# Substitutions in a minibinder against ribosome-binding factor A

The target, bacterial ribosome-binding factor A: MATNRIKQINALLQSQLSRLLLKELDFKEGIIATVIKVDTTKDLSICRVFLSVMPEKETRETLKFLRRNVVSLQMALNKKVFLRKTPKLVFLPYQETEEIRVEKLLEEL

The starting binder, 94 residues long: DDDDDDDDDDDDDKLAMAVNTALTIFHFAQKNGGKLSPEALKEFQDVALDMKKLVKSRSEDDFDALEKKMKKMSDPELKKLFRKVQKILKKAMQ

This is the structural model for those sequences.
């Protein structure tokens, strides 16, 4: 079932990318990049990683840093995921499309 | 291929995901709740950096320092959010 598989892939990728960004990358001091959402295409060619960067003024430079390190991130991801095709990572700033209630986010834990 | 569920080092993944969830909550609380005062924003930034440090260290001392900061927060909306975050992080530290 393709739709259920993509949801599972997104959850796996979000979990592994969150670990990599929090634990393995050395951002400039004081910078935190948070994985808000991932969105993988049905053919598994692309995974869009939507980020929030704190402080917000550092967003552009942090995205450039991630893009320069993308090969290393994909190699680390390949070691943890058992997919026939590891999608190419595309780092984007998160765009707000709808309000998200904090209480609902906590319930989904 | 066989799946073997009992050999993973899930503790690192659990803590990292818990911290990512907490940071996601802060992102949306800041955006939806209006602008934080400069003091509340500094408190938020300090806690966020300590959560990132905790993911790397998994130190009980770092967790205790983080809890003290969360309890001292002055902003009422941050206090409410941090009570829930504290429960999530404490469970992930076990």
């Amino acid at each position: 079932m393709a739709t259920n598989r993509i949801k599972q892939i997104n959850a796996l990728l979000q979990s592994q990318l969150s670990r990599l960004l929090l634990k393995e990358l050395d951002f400039k001091e004081g910078i935190i990049a948070t994985v808000i959402k991932v969105d993988t295409t049905k053919d598994l060619s692309i995974c869009r990683v939507f980020l929030s960067v704190m402080p917000e003024k550092e967003t552009r430079e942090t995205l450039k840093f991630l893009r320069r390190n993308v090969v290393s991130l994909q190699m680390a991801l390949n070691k943890k995921v058992f997919l026939r095709k590891t999608p190419k990572l595309v780092f984007l700033p998160y765009q707000e499309t709808e309000e998200i209630r904090v209480e609902k986010l906590l319930e989904e834990l | 291929d066989d799946d073997d569920d009992d050999d993973d080092d899930d503790d690192d993944d659990k803590l990292a995901m818990a911290v990512n969830t907490a940071l996601t909550i802060f992102h949306f609380a800041q955006k939806n709740g209006g602008k934080l005062s400069p003091e509340a924003l500094k408190e938020f930034q300090d806690v966020a950096l300590d959560m990132k440090k905790l993911v790397k260290s998994r130190s009980e001392d770092d967790f205790d320092a983080l809890e003290k900061k969360m309890k001292k927060m002055s902003d009422p909306e941050l206090k409410k959010l941090f009570r829930k975050v504290q429960k999530i992080l404490k469970k992930a530290m076990q």

The binder meets the target mainly through two helices. Helix 1 runs from the helical target residues S15, S18 and R19 across the target's strands at T34, V35 and I36. Helix 2 covers target L22, I32, M54 and the loop containing D26 and G30. All structures and binding outcomes here are computed predictions, not measurements. Each step modifies the running best, initially the starting design.

## N20F

How does the N20F variant bind compared with the running best? It is predicted to bind far more weakly. In helix 1, N20 hydrogen-bonds to target S18 and the backbone of target V35. Phenylalanine's side chain can make neither bond, a plausible cause, though the variant cannot be placed reliably.

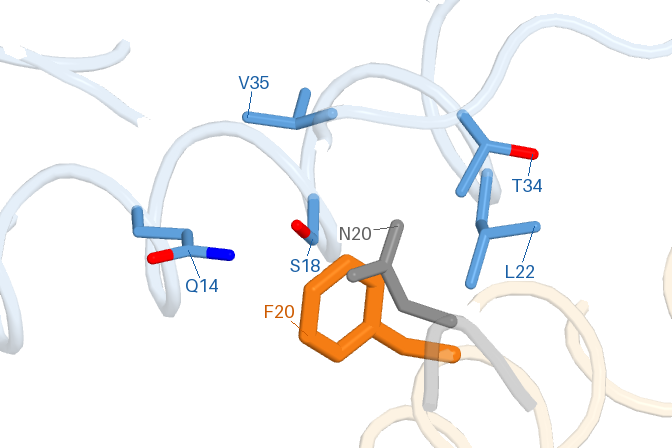
N20F beside target S18 and V35, with the old side chain gray, the new one orange and target residues blue. Dashes in these pictures mark polar contacts in a single prediction; the description keeps to bonds found in a majority of the models.

## F28L/V55A

Is binding gained or reduced with F28L/V55A? Greatly reduced, by prediction. Binder position 28 keeps target Y94 but loses I36, while position 55 keeps target L22 but loses K23. Both smaller side chains cover less surface, and either could be responsible.

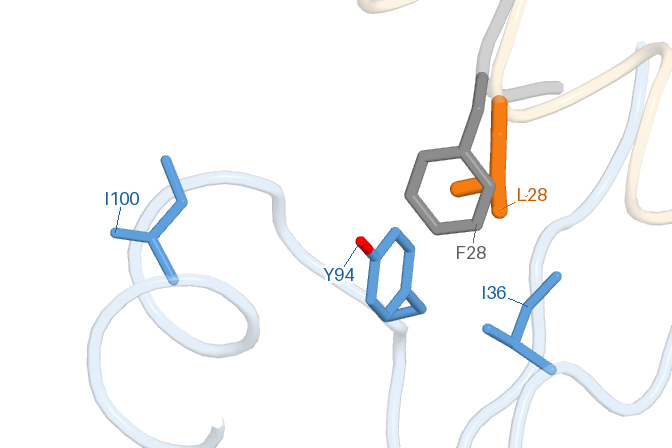
F28L with target I36, Y94 and I100.

## N20W/I88L

Does binding go down after N20W/I88L? Yes, predicted binding falls. Tryptophan, which has a ring NH, retains the hydrogen bonds to target S18 and V35, but L88 in helix 4 only grazes target L109. Binder D13 and K31 also lose polar contacts, perhaps because the bulky ring shifts helix 1.

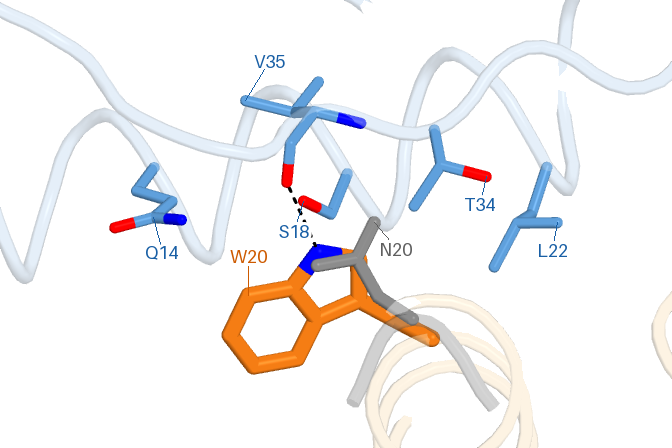
N20W with target Q14, S18 and V35.

## F44V/K56R

Does F44V/K56R help, hurt or do nothing? It helps predicted binding and becomes the running best. In helix 2, V44 still touches target M54. R56 keeps the salt bridge to target D26 and adds hydrogen bonds to the target backbone at L22 and L25. Arginine's extra donors may explain the gain, although neither substitution is tested alone.

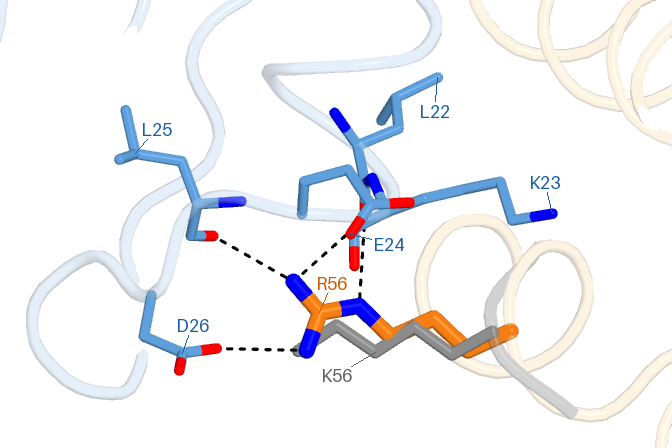
K56R with target L22, L25 and D26.

## N32H

Is binding preserved with N32H? Yes, modelled binding is essentially preserved, and the running best stands. Asparagine at this helix 1 position skims target I100 and V102, and histidine skims target E99, so little is exchanged.

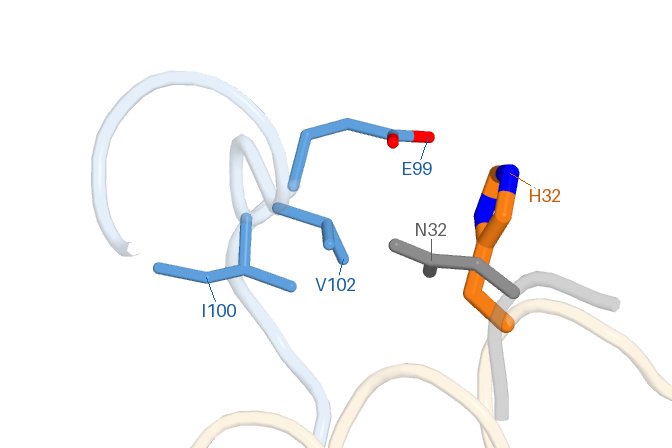
N32H near target E99, I100 and V102.

## K31L/L49S

How does K31L/L49S compare with the running best? Its expected binding is much weaker. Leucine at binder position 31 cannot keep the salt bridge to target E56, and small, polar serine at 49 gives up the packing against target G30 and I32. The two losses cannot be weighed separately.

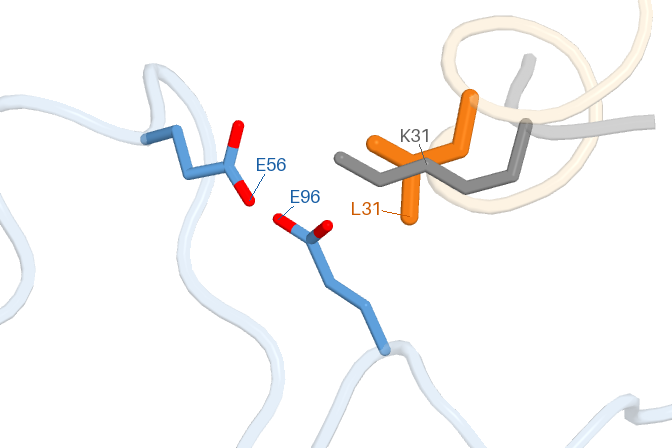
K31L with target E56 and E96.

## K31H/Q45T/R56F

Does K31H/Q45T/R56F gain binding or lose it? It loses binding in the prediction. H31 lacks the salt bridge to target E56, and T45 no longer reaches target M54. F56 still leans on target K23 but offers neither charge for target D26 nor donors for the nearby backbone.

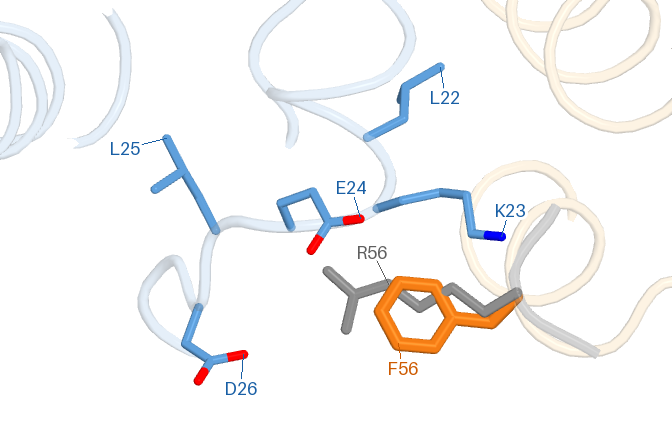
R56F with target K23, L25 and D26.

## L23A/F28M/K31N

After L23A/F28M/K31N, does binding fall? Yes, computed binding falls steeply. Along helix 1, A23 loses target I32, M28 loses target I36 while keeping Y94, and neutral N31 forfeits the salt bridge to target E56. Thinner hydrophobic cover and lost charge pairing may both contribute.

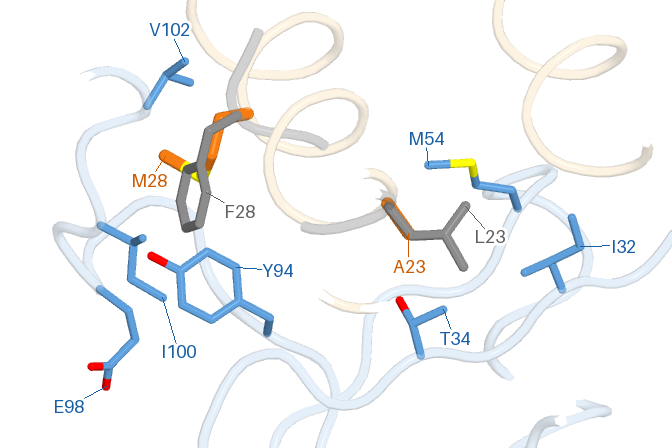
F28M and L23A with target I32, T34 and Y94.

## A16Q/Q45I

Is A16Q/Q45I helpful, harmful or neutral? Very harmful to predicted binding. Binder A16 rests against target R19, and binder Q45 against target M54. The variant has no dependable modelled placement, so its contacts cannot explain the loss.

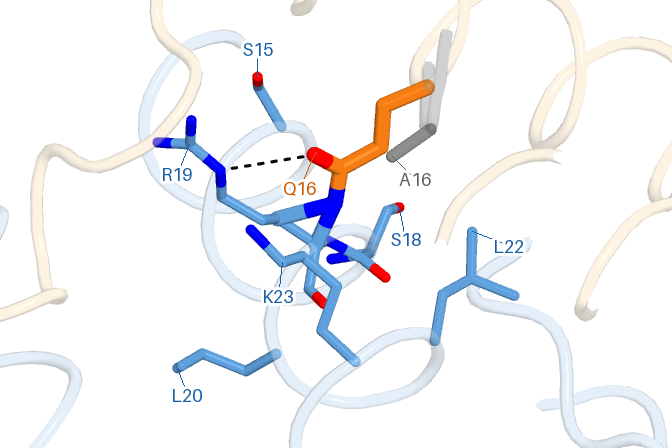
A16Q with target S15, R19 and L22.

## D12N/K52M/R56F

Does binding hold up with D12N/K52M/R56F? No, it is predicted to drop sharply. N12 loses the salt bridge to target K23, M52 the hydrogen bond to the target I31 backbone, and F56 all of arginine's polar links. M52 and F56 both lie against target L22, suggesting that nonpolar contact is a poor replacement here.

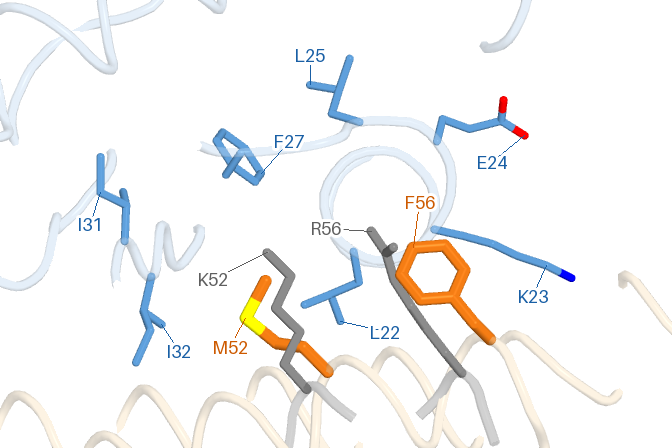
R56F and K52M with target L22, K23, I31 and I32.

## D13H

How tightly does the D13H variant bind? About as tightly as the running best, by prediction, and it is not kept. In helix 1, histidine retains the hydrogen bond to target Q16 and trades the salt bridge with target R19 for packing against both. The charge appears replaceable.

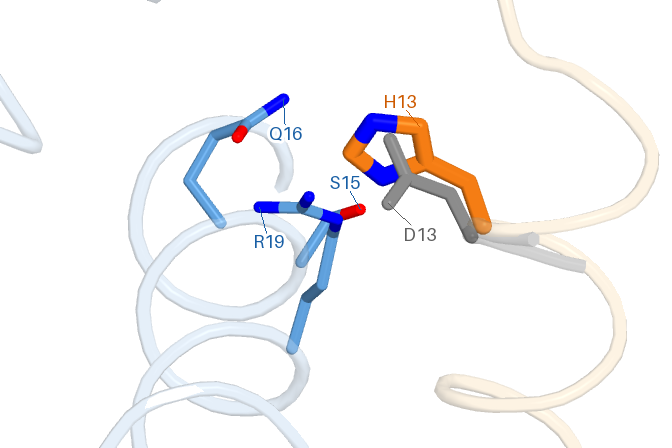
D13H with target S15, Q16 and R19.

## Q45H

Is binding gained or reduced with Q45H? Gained, in the model, and H45 joins the running best. This helix 2 histidine keeps glutamine's contact with target M54 and adds a hydrogen bond to the backbone of target G30. Its ring seems to pack and present a donor at once.

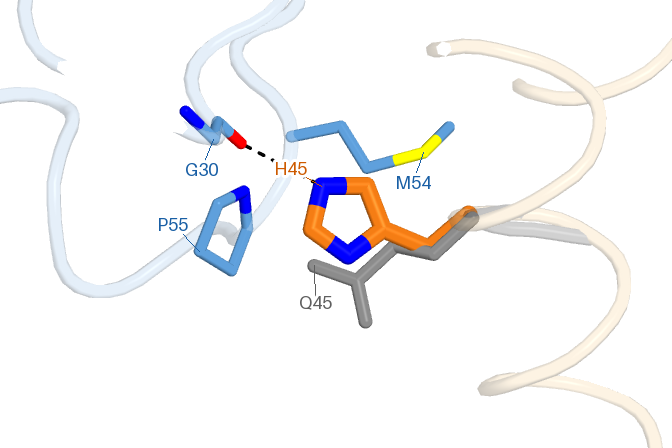
Q45H with target G30, M54 and P55.

## A16M/H45N/L49F

Does binding decline with A16M/H45N/L49F? Yes, the predicted decline is large. N45 loses both target G30 and M54. F49 keeps leucine's partners, and M16 spreads from target R19 onto L22 and K23. Losing histidine's contacts probably matters, but crowding by either larger residue could too.

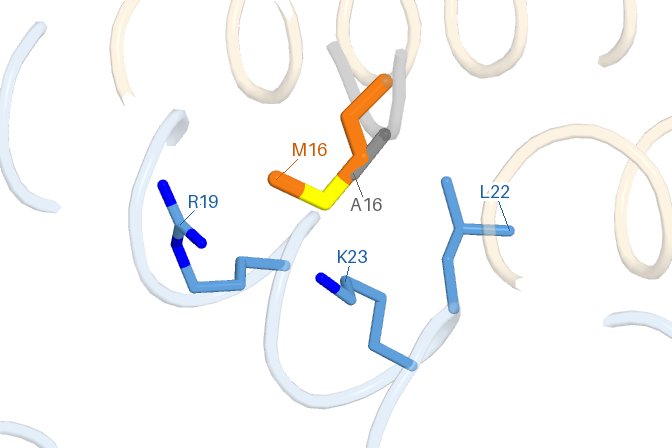
A16M with target R19, L22 and K23.

## D1N

Does D1N help, hurt or neither? It is neutral for computed binding and is not adopted at this step. Neither side chain makes lasting contact with the target from the binder's N-terminus.

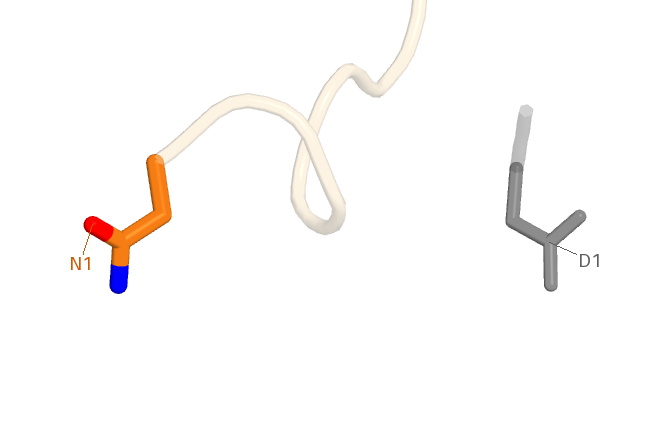
D1N, with the old binder laid onto the new pose and no target residue close enough to draw.

## D10N

Is binding maintained with D10N? Yes, predicted binding hardly moves, and the running best stays. Binder D10 forms salt bridges with target R19 and K80, and asparagine loses both. The contacts do not explain why this costs so little, though neighboring binder aspartates might compensate.

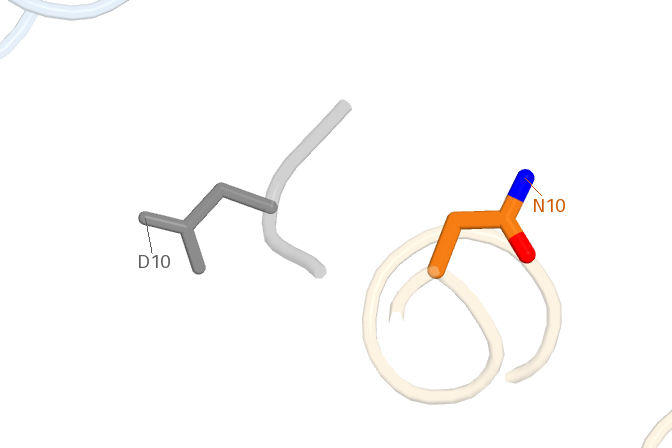
D10N, with the old binder overlaid on the new pose and no target residue within drawing range.

## D13W/V19I/K31L

How does D13W/V19I/K31L bind relative to the running best? Far more weakly, the model predicts. W13 and I19 keep their predecessors' contacts with target R19 and L22, respectively, whereas L31 loses the salt bridge to target E56. That loss is the clearest suspect, though it is not isolated.

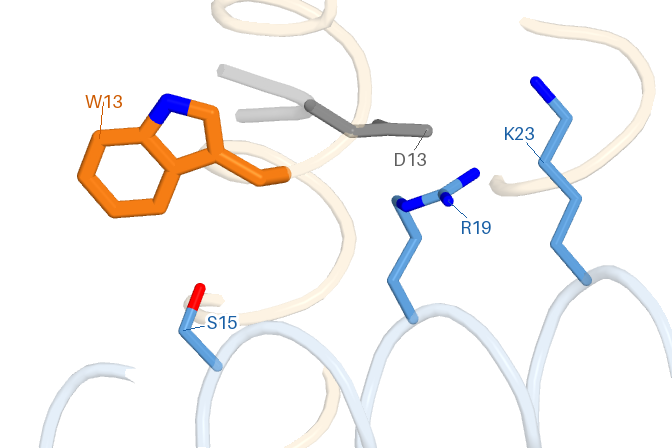
D13W with target S15, R19 and K23.

## D1N/D13L/M17T

Is binding gained or reduced with D1N/D13L/M17T? Predicted binding gains, and all three are carried forward. Binder D13, by now only resting against target R19, becomes a leucine spanning target S15, Q16 and R19. T17 loosens methionine's contact with target S15, and N1 stays unengaged. Leucine may suit the carbon portions of these polar side chains, but the credit cannot be assigned.

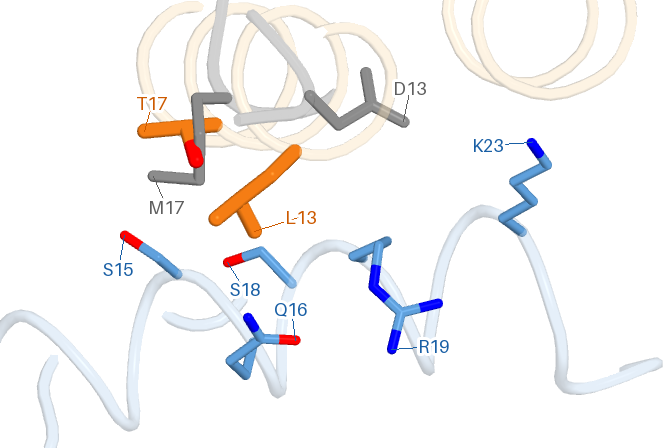
D13L and M17T with target S15, Q16 and R19.

## The resulting design

The overall best carries D1N/D13L/M17T/F44V/Q45H/K56R and is predicted to bind far better than the start, with a confidently modelled interface.

Its sequence: NDDDDDDDDDDDLKLATAVNTALTIFHFAQKNGGKLSPEALKEVHDVALDMKKLVRSRSEDDFDALEKKMKKMSDPELKKLFRKVQKILKKAMQ

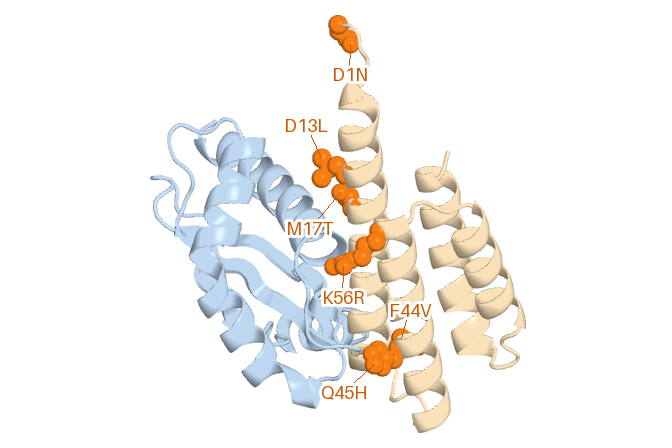
The final complex, target pale blue and binder pale orange, with side chains that differ from the start as orange spheres.

## What this target wants

The predictions favor side chains that hydrogen-bond to the target's backbone: binder N20 to V35, H45 to G30, K52 to I31, and R56 to L22 and L25. Single substitutions support asparagine at 20 and histidine at 45, while the evidence for the others comes from combinations. The predictions also favor positive charge opposite target acids, with binder K31 facing E56 and binder R56 facing D26.

Between these polar anchors, the favored designs keep substantial hydrophobic residues: binder L23 and L49 over target I32, and binder F28 over target I36 and Y94. On the binder, valine suffices at 44, leucine fits at 13, and positions 1, 10 and 32 tolerate the changes tried.

The predictions argue against large aromatics at binder position 20, phenylalanine at 56, removing the charge at 31, enlarging A16, and trimming the side chains at 23, 28 and 49. Most of these warnings rest on combined substitutions, so they mark risks without establishing individual causes.